The surface this binder covers is a stretch of strand edged by a short helix and several loops, mixing hydrophobic side chains with charged ones. It belongs to a WSCI-like subtilisin-chymotrypsin inhibitor from Dioscorea, possibly just one domain of that protein.

The target reads: MKQFSEGNSPRMSICQACGRERQCAYSERKEWPELLGVDALEAKATIERTNKWVEVILMPCYSLDASATMNCCCNRVFLFVTDLKNGKVCKVPVVG

The starting design, a helical minibinder of 93 residues, reads: GEEEKERNELFKIIIEAMKNKGDELKKFLEELIEDDSLSKEDKDFALIIKTFAELWEKNGKEDSEEDLKSILSFYFPKVIKSFLSLLKKKFNQ

Modelled complex:
Amino acid sequence: MKQFSEGNSPRMSICQACGRERQCAYSERKEWPELLGVDALEAKATIERTNKWVEVILMPCYSLDASATMNCCCNRVFLFVTDLKNGKVCKVPVVG
Amino acid sequence: GEEEKERNELFKIIIEAMKNKGDELKKFLEELIEDDSLSKEDKDFALIIKTFAELWEKNGKEDSEEDLKSILSFYFPKVIKSFLSLLKKKFNQ
């Protein structure tokens, strides 16, 4: 039985692979179209507040030009920003 | 290809450093973040890897190699080559 508070998220570190058609088995929101162009720190806070299952990983917008093969993780949001310190969101954040 | 080999080699060095020399890795990356002779891309990459190492430790050092592979797949070959050279000099010799 846990001795600690119940505030822990179910997955903290390991990719929870998406199901078929990129489904994730929780009801929290998985897409934030309204965050496009929003300050990076504000957007990160909004994502964390509205989805307790995810870790938000900041990436620079120029990294989107690279060819990438990515898995899908239900506990991850890549947040693409124009600058890692003082940037704005350049791509609609999505779980994956 | 040659680019994939370089990414795989860099991946292995970062994972080994995180597992065996985590504090040394984070200290070295912080030095790179503050090194104004490096390109913005190199300094950004240093910050991303340092943040990943910190998150990995916070989460109990559990398997998160897929996230590192995903991060490395976003970067252009010249950043991978630059970091491979820097980390090999620091940790392999």

Every structure and outcome here is computed, and none is measured. The binder meets the target mainly through its third and fourth helices and adjoining loops. Each mutant is made from, and compared with, the best design so far, which we call the template.

In the fourth helix, binder D67 forms a salt bridge with target R76. Is the D67N mutant a weaker or a stronger partner? Stronger, the prediction says, and it becomes the template. The salt bridge goes, N67 rests against target I57, and binder N59 gains a hydrogen bond to target E55. A neutral amide may sit more comfortably than a carboxylate near hydrophobic I57 and acidic E55.

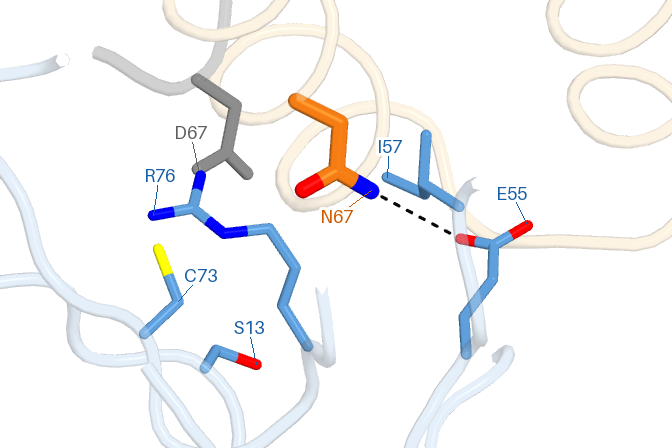
D67N, with the old side chain in gray, the new one in orange, and target residues including E55, I57 and R76 in blue. These views use one predicted model apiece and draw its polar contacts as dashes; the text goes by what most predictions agree on, which may be fewer bonds.

Binder D63, in the loop between the two helices, only grazes target S13 and N75. Does D63L make a better or a worse binder? A worse one, as modelled. Leucine merely brushes S13, and the binder loses hydrogen bonds to target E55 and N71. The greasy side chain seems to find nothing to bury itself against.

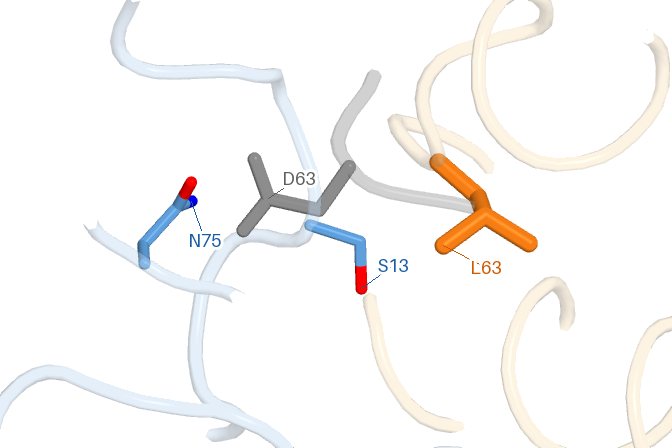
D63L beside target S13 and N75.

Binder E66 touches target C15 and hydrogen-bonds to N71, while binder N67 lies against target I57. Would E66N+N67D be a step backward? Yes, predicted binding worsens. D67 regains the salt bridge to target R76, but N66 hardly reaches its neighbors. The result agrees with a preference for asparagine at 67, though shortening residue 66 may also cost something.

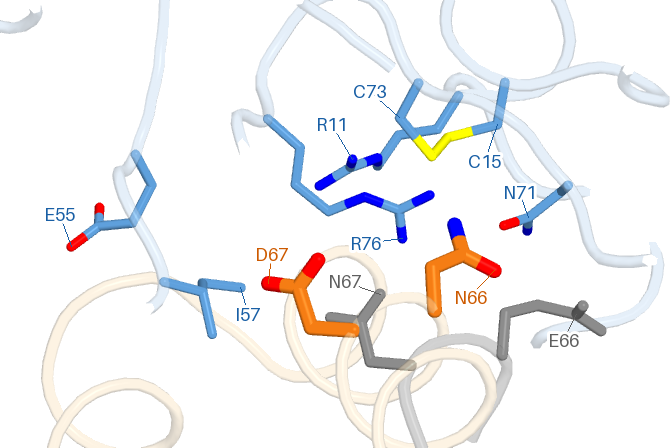
E66N+N67D among target C15, I57, N71 and R76.

Binder L47 leans on target L84, and binder N59 hydrogen-bonds to target E55. Binder S70 touches target F78 and hydrogen-bonds to T69, N71 and R76. Is L47I+N59K+S70A likely to be stickier? Yes, by prediction, and this is our new template. I47 stays on target L84, K59 makes a salt bridge with E55, and A70 nestles against M70 and F78. The charge pair could help, as could a small nonpolar residue facing hydrophobic neighbors, but we cannot divide the credit.

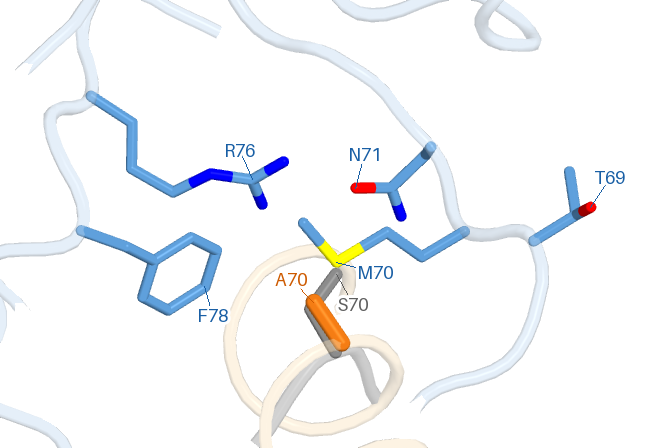
The S70A change, with target M70, N71, R76 and F78.

Binder L55 lies against target E55, and binder K69 skims target N71. Does L55Q+K69E weaken or strengthen the partnership? It is predicted to strengthen it, so both changes join the template. Each new side chain makes only glancing contact with the same neighbor, while binder Y75 picks up target Y62. Glutamine may suit an acidic neighbor better than leucine does, but the contacts explain little.

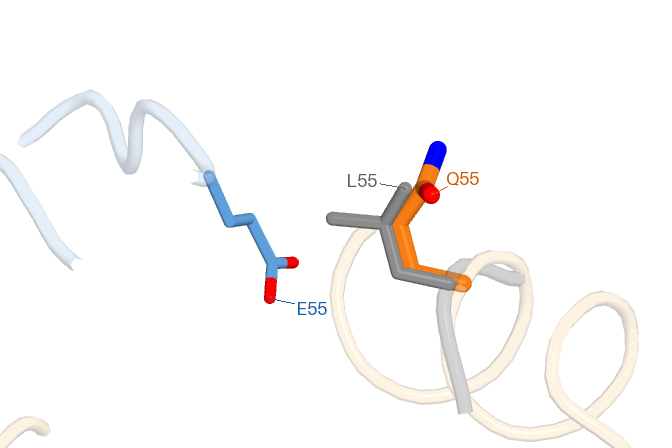
L55Q next to target E55.

Binder S64 touches target C18, and binder F76 covers D65 and A66 on the target's helix. What would you expect of S64F+F76D, better or worse? The computed answer is worse. F64 just brushes target E55, and D76 has no lasting partner. Trading an aromatic ring for a negative charge near target D65 is a plausible cause, although the bulk added at 64 may contribute.

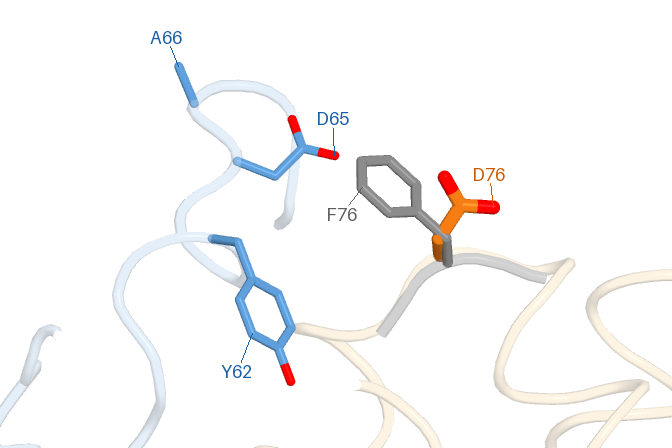
F76D with target Y62, D65 and A66.

Binder E41 rests on target Y62, and binder E69 is at the fringe of target N71. Is E41D+E69K a step backward? Yes, and a large one in the prediction. D41 keeps Y62 and even hydrogen-bonds to it, K69 loses touch with the target, and binder F76 slips off target A66. Restoring lysine at 69 may undo part of the earlier gain, but the shorter acid at 41 could also be responsible.

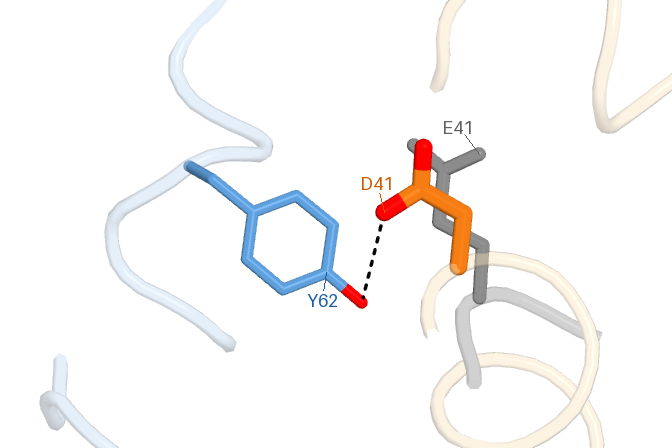
E41D beside target Y62.

Binder K59 pairs with target E55, while binder D63 puts a like charge close to that same glutamate. Should K59L+D63T be stickier? No, predicted binding is about unchanged, and we keep the template. L59 loses contact with the target, and T63 hydrogen-bonds to E55. Perhaps giving up an attraction and relieving a repulsion cancel out.

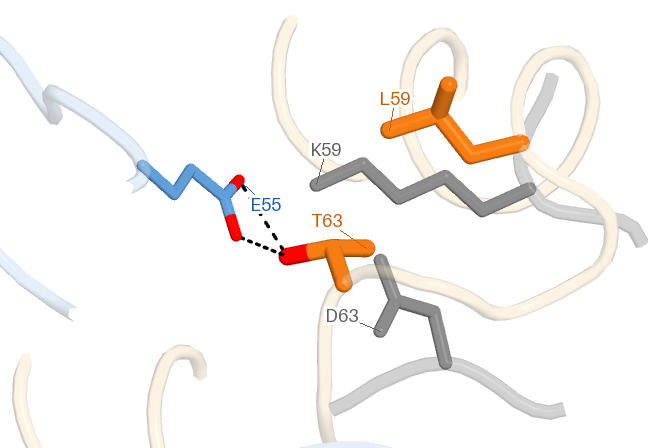
K59L+D63T near target E55, with the old binder laid onto the new pose.

In the third helix, binder I48 sits against target M59, P60 and L84. Is the I48V mutant a weaker or a stronger partner? Neither, as far as the modelling can tell. Valine lets go of P60 but holds M59 and L84, which apparently suffices. Binder Y75 also leaves target Y62, so that contact looks dispensable.

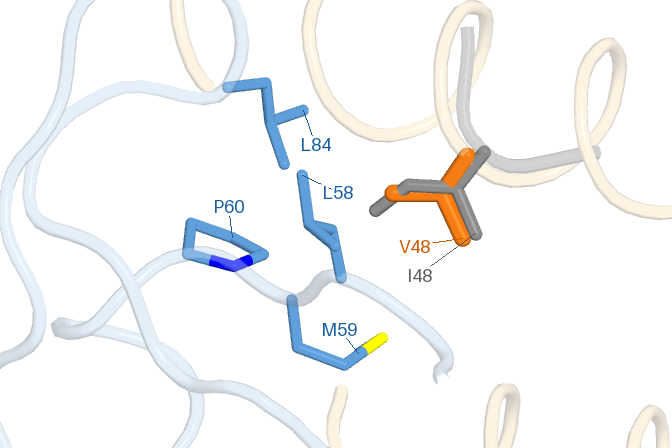
I48V facing target M59, P60 and L84.

Return to binder E41, lying on target Y62. Does reversing its charge with E41K give a better or a worse binder? Neither; the prediction stays comparable. Lysine rests on Y62 too, suggesting that the ring needs the hydrocarbon stem of a long side chain more than any particular charge.

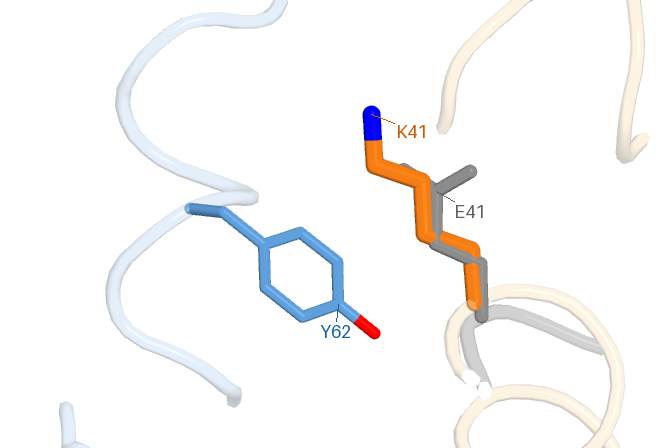
E41K alongside target Y62.

Binder I48 contacts target M59, P60 and L84, binder K50 has no regular partner, and binder S73 skims target A66, A68 and M70. Would I48V+K50L+S73F set us back? Yes, binding is expected to worsen. V48 again gives up P60, and L50 stays out of contact. F73 reaches target A66 and M70, but neighboring binder F74 loses target S63. Since I48V alone is tolerated, suspicion falls on the other changes or the combination.

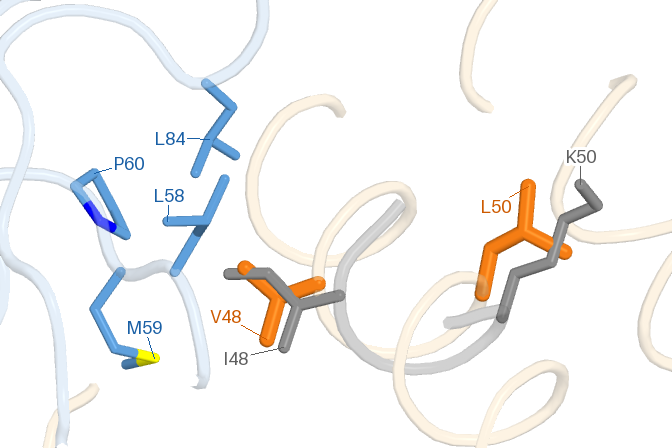
The I48V and K50L changes, with target M59, P60 and L84.

Binder F74 lies among target M59, S63, F78 and F80. Is F74Y likely to stick more tightly? No, the computed binding is much the same. Tyrosine keeps those partners and adds target M70. The ring presumably does the work, with the hydroxyl accommodated but bringing no net benefit.

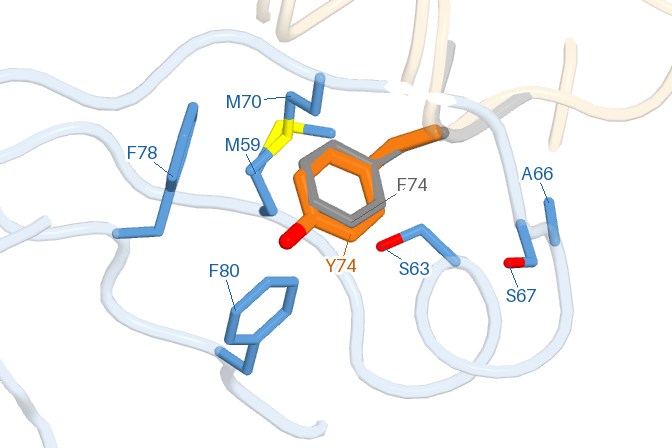
F74Y among target M59, S63, M70, F78 and F80.

Binder K40 forms a salt bridge with target D83. Does K40Q make the partner weaker or stronger? Apparently neither, in the prediction. The bridge disappears and glutamine only grazes target Y62. An ion pair at the edge of an interface competes with water, which may be why this one is worth so little.

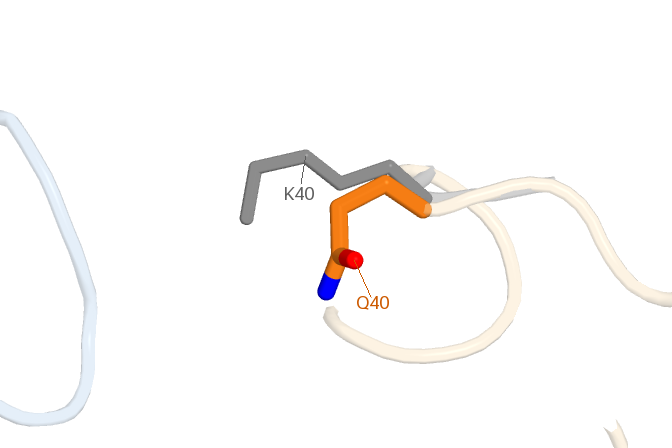
K40Q, with the old binder laid onto the new pose and no target residue near enough to draw.

Take binder I48, on target M59, P60 and L84, and binder S73, just within reach of target A66, A68 and M70. Add binder P77, which stands clear of the target in the fifth helix. Is I48V+S73F+P77K better or worse? Worse, the model indicates. V48 drops P60, F73 now touches target A68, T69 and M70, and K77 finds no partner. Both mutants containing S73F fall behind, hinting that a ring is too bulky here, though neither tests it alone.

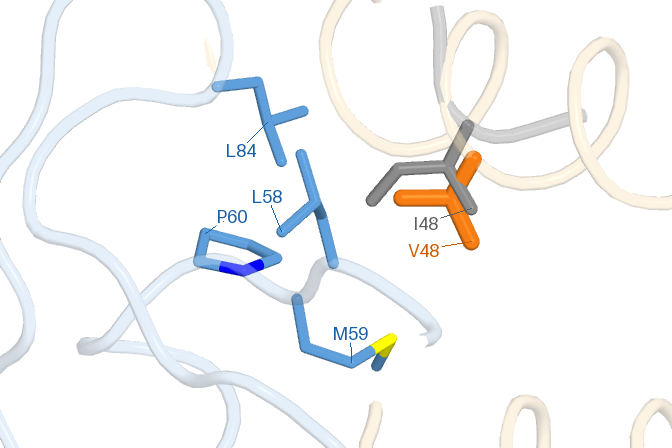
The I48V change, shown with target M59, P60 and L84.

Binder E66 touches target C18, and its backbone hydrogen-bonds to N71. In the present template, binder N67 lies on target I57 and hydrogen-bonds to both E55 and R76. Would E66L+N67I be a step backward? Yes, predicted binding falls sharply. L66 keeps the backbone bond but leaves C18, and I67 keeps only I57. An amide can both donate and accept hydrogen bonds, while isoleucine's side chain can do neither. That is a likely cost, though L66 may share the blame.

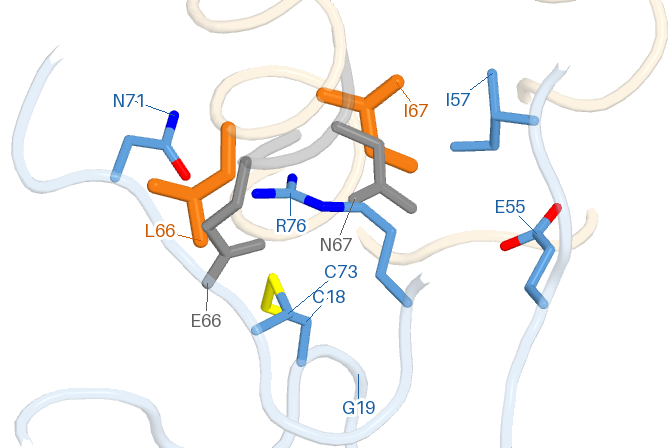
E66L+N67I with target C18, E55, I57, N71 and R76.

Binder I47 rests against target L84, and binder N67 links target E55 and R76 beside I57. Might I47V+N67Q be stickier? No, it is predicted to be far less sticky. V47 still touches L84, and Q67 retains I57 and the bond to R76 but misses E55. The longer amide may be out of register with its partners, although the smaller residue at 47 could matter too.

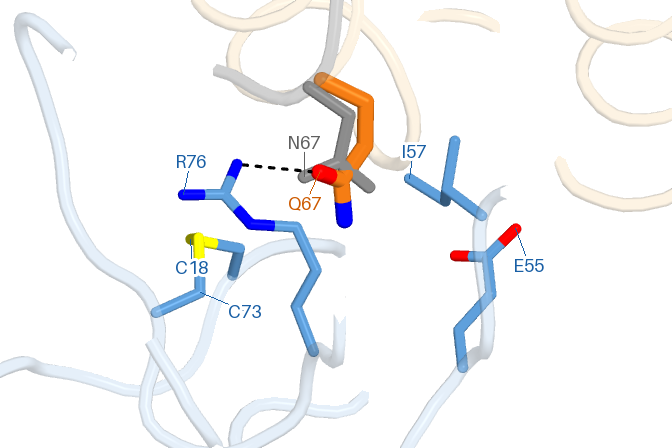
N67Q among target E55, I57 and R76.

Binder S73 makes light contact with target A66, A68 and M70. Is S73T a weaker or a stronger partner? The prediction shows no real difference. Threonine settles against A68, so there seems to be room for an extra methyl group but little reward for it.

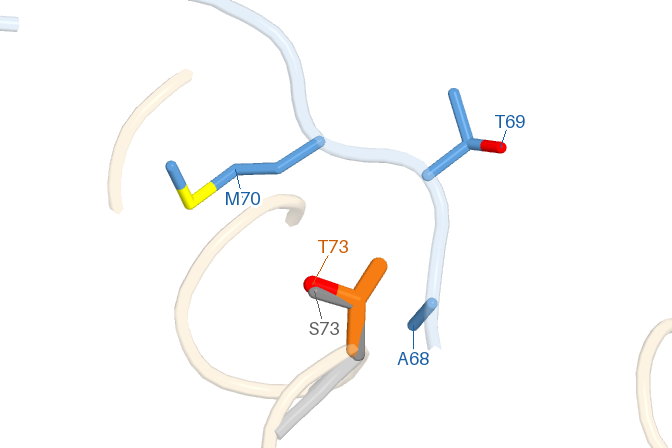
S73T beside target A68, T69 and M70.

The best design is therefore the template carrying L47I+L55Q+N59K+D67N+K69E+S70A. It is predicted to bind far better than the starting design, with a confidently modelled interface.

Its sequence is: GEEEKERNELFKIIIEAMKNKGDELKKFLEELIEDDSLSKEDKDFAIIIKTFAEQWEKKGKEDSEENLEAILSFYFPKVIKSFLSLLKKKFNQ

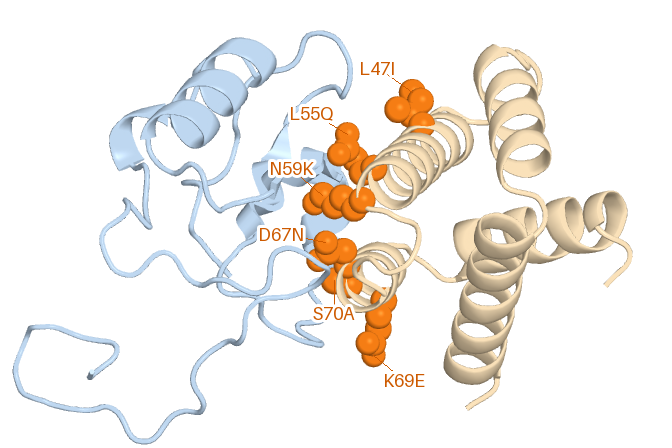
The whole final complex, with the target pale blue, the binder pale orange, and side chains that differ from the start as orange spheres.

So what does this target want? The predictions favor nonpolar cover for its hydrophobic surface. Binder I47 and an isoleucine or valine at 48 cover target L84 and M59, while binder A70 and I71 meet target F78, I57 and M59. A phenylalanine or tyrosine at binder 74 lies against target M59, F78 and F80. Binder F76 covers target A66, and binder D44 and a long side chain at 41 meet target Y62.

At the polar patch, the predictions favor asparagine at binder 67, spanning target E55 and R76; D67N is the only change that helps on its own. They also favor keeping binder Q55, K59, E66 and E69, with the caution that these were varied only alongside other changes. The salt bridge from binder K40 appears optional.

The predictions discourage aspartate at binder 67 and leucine at 63. On evidence from combined changes, they also argue against isoleucine or glutamine at 67, a bulky ring at 73, aspartate at 76, and pairing aspartate at 41 with lysine at 69.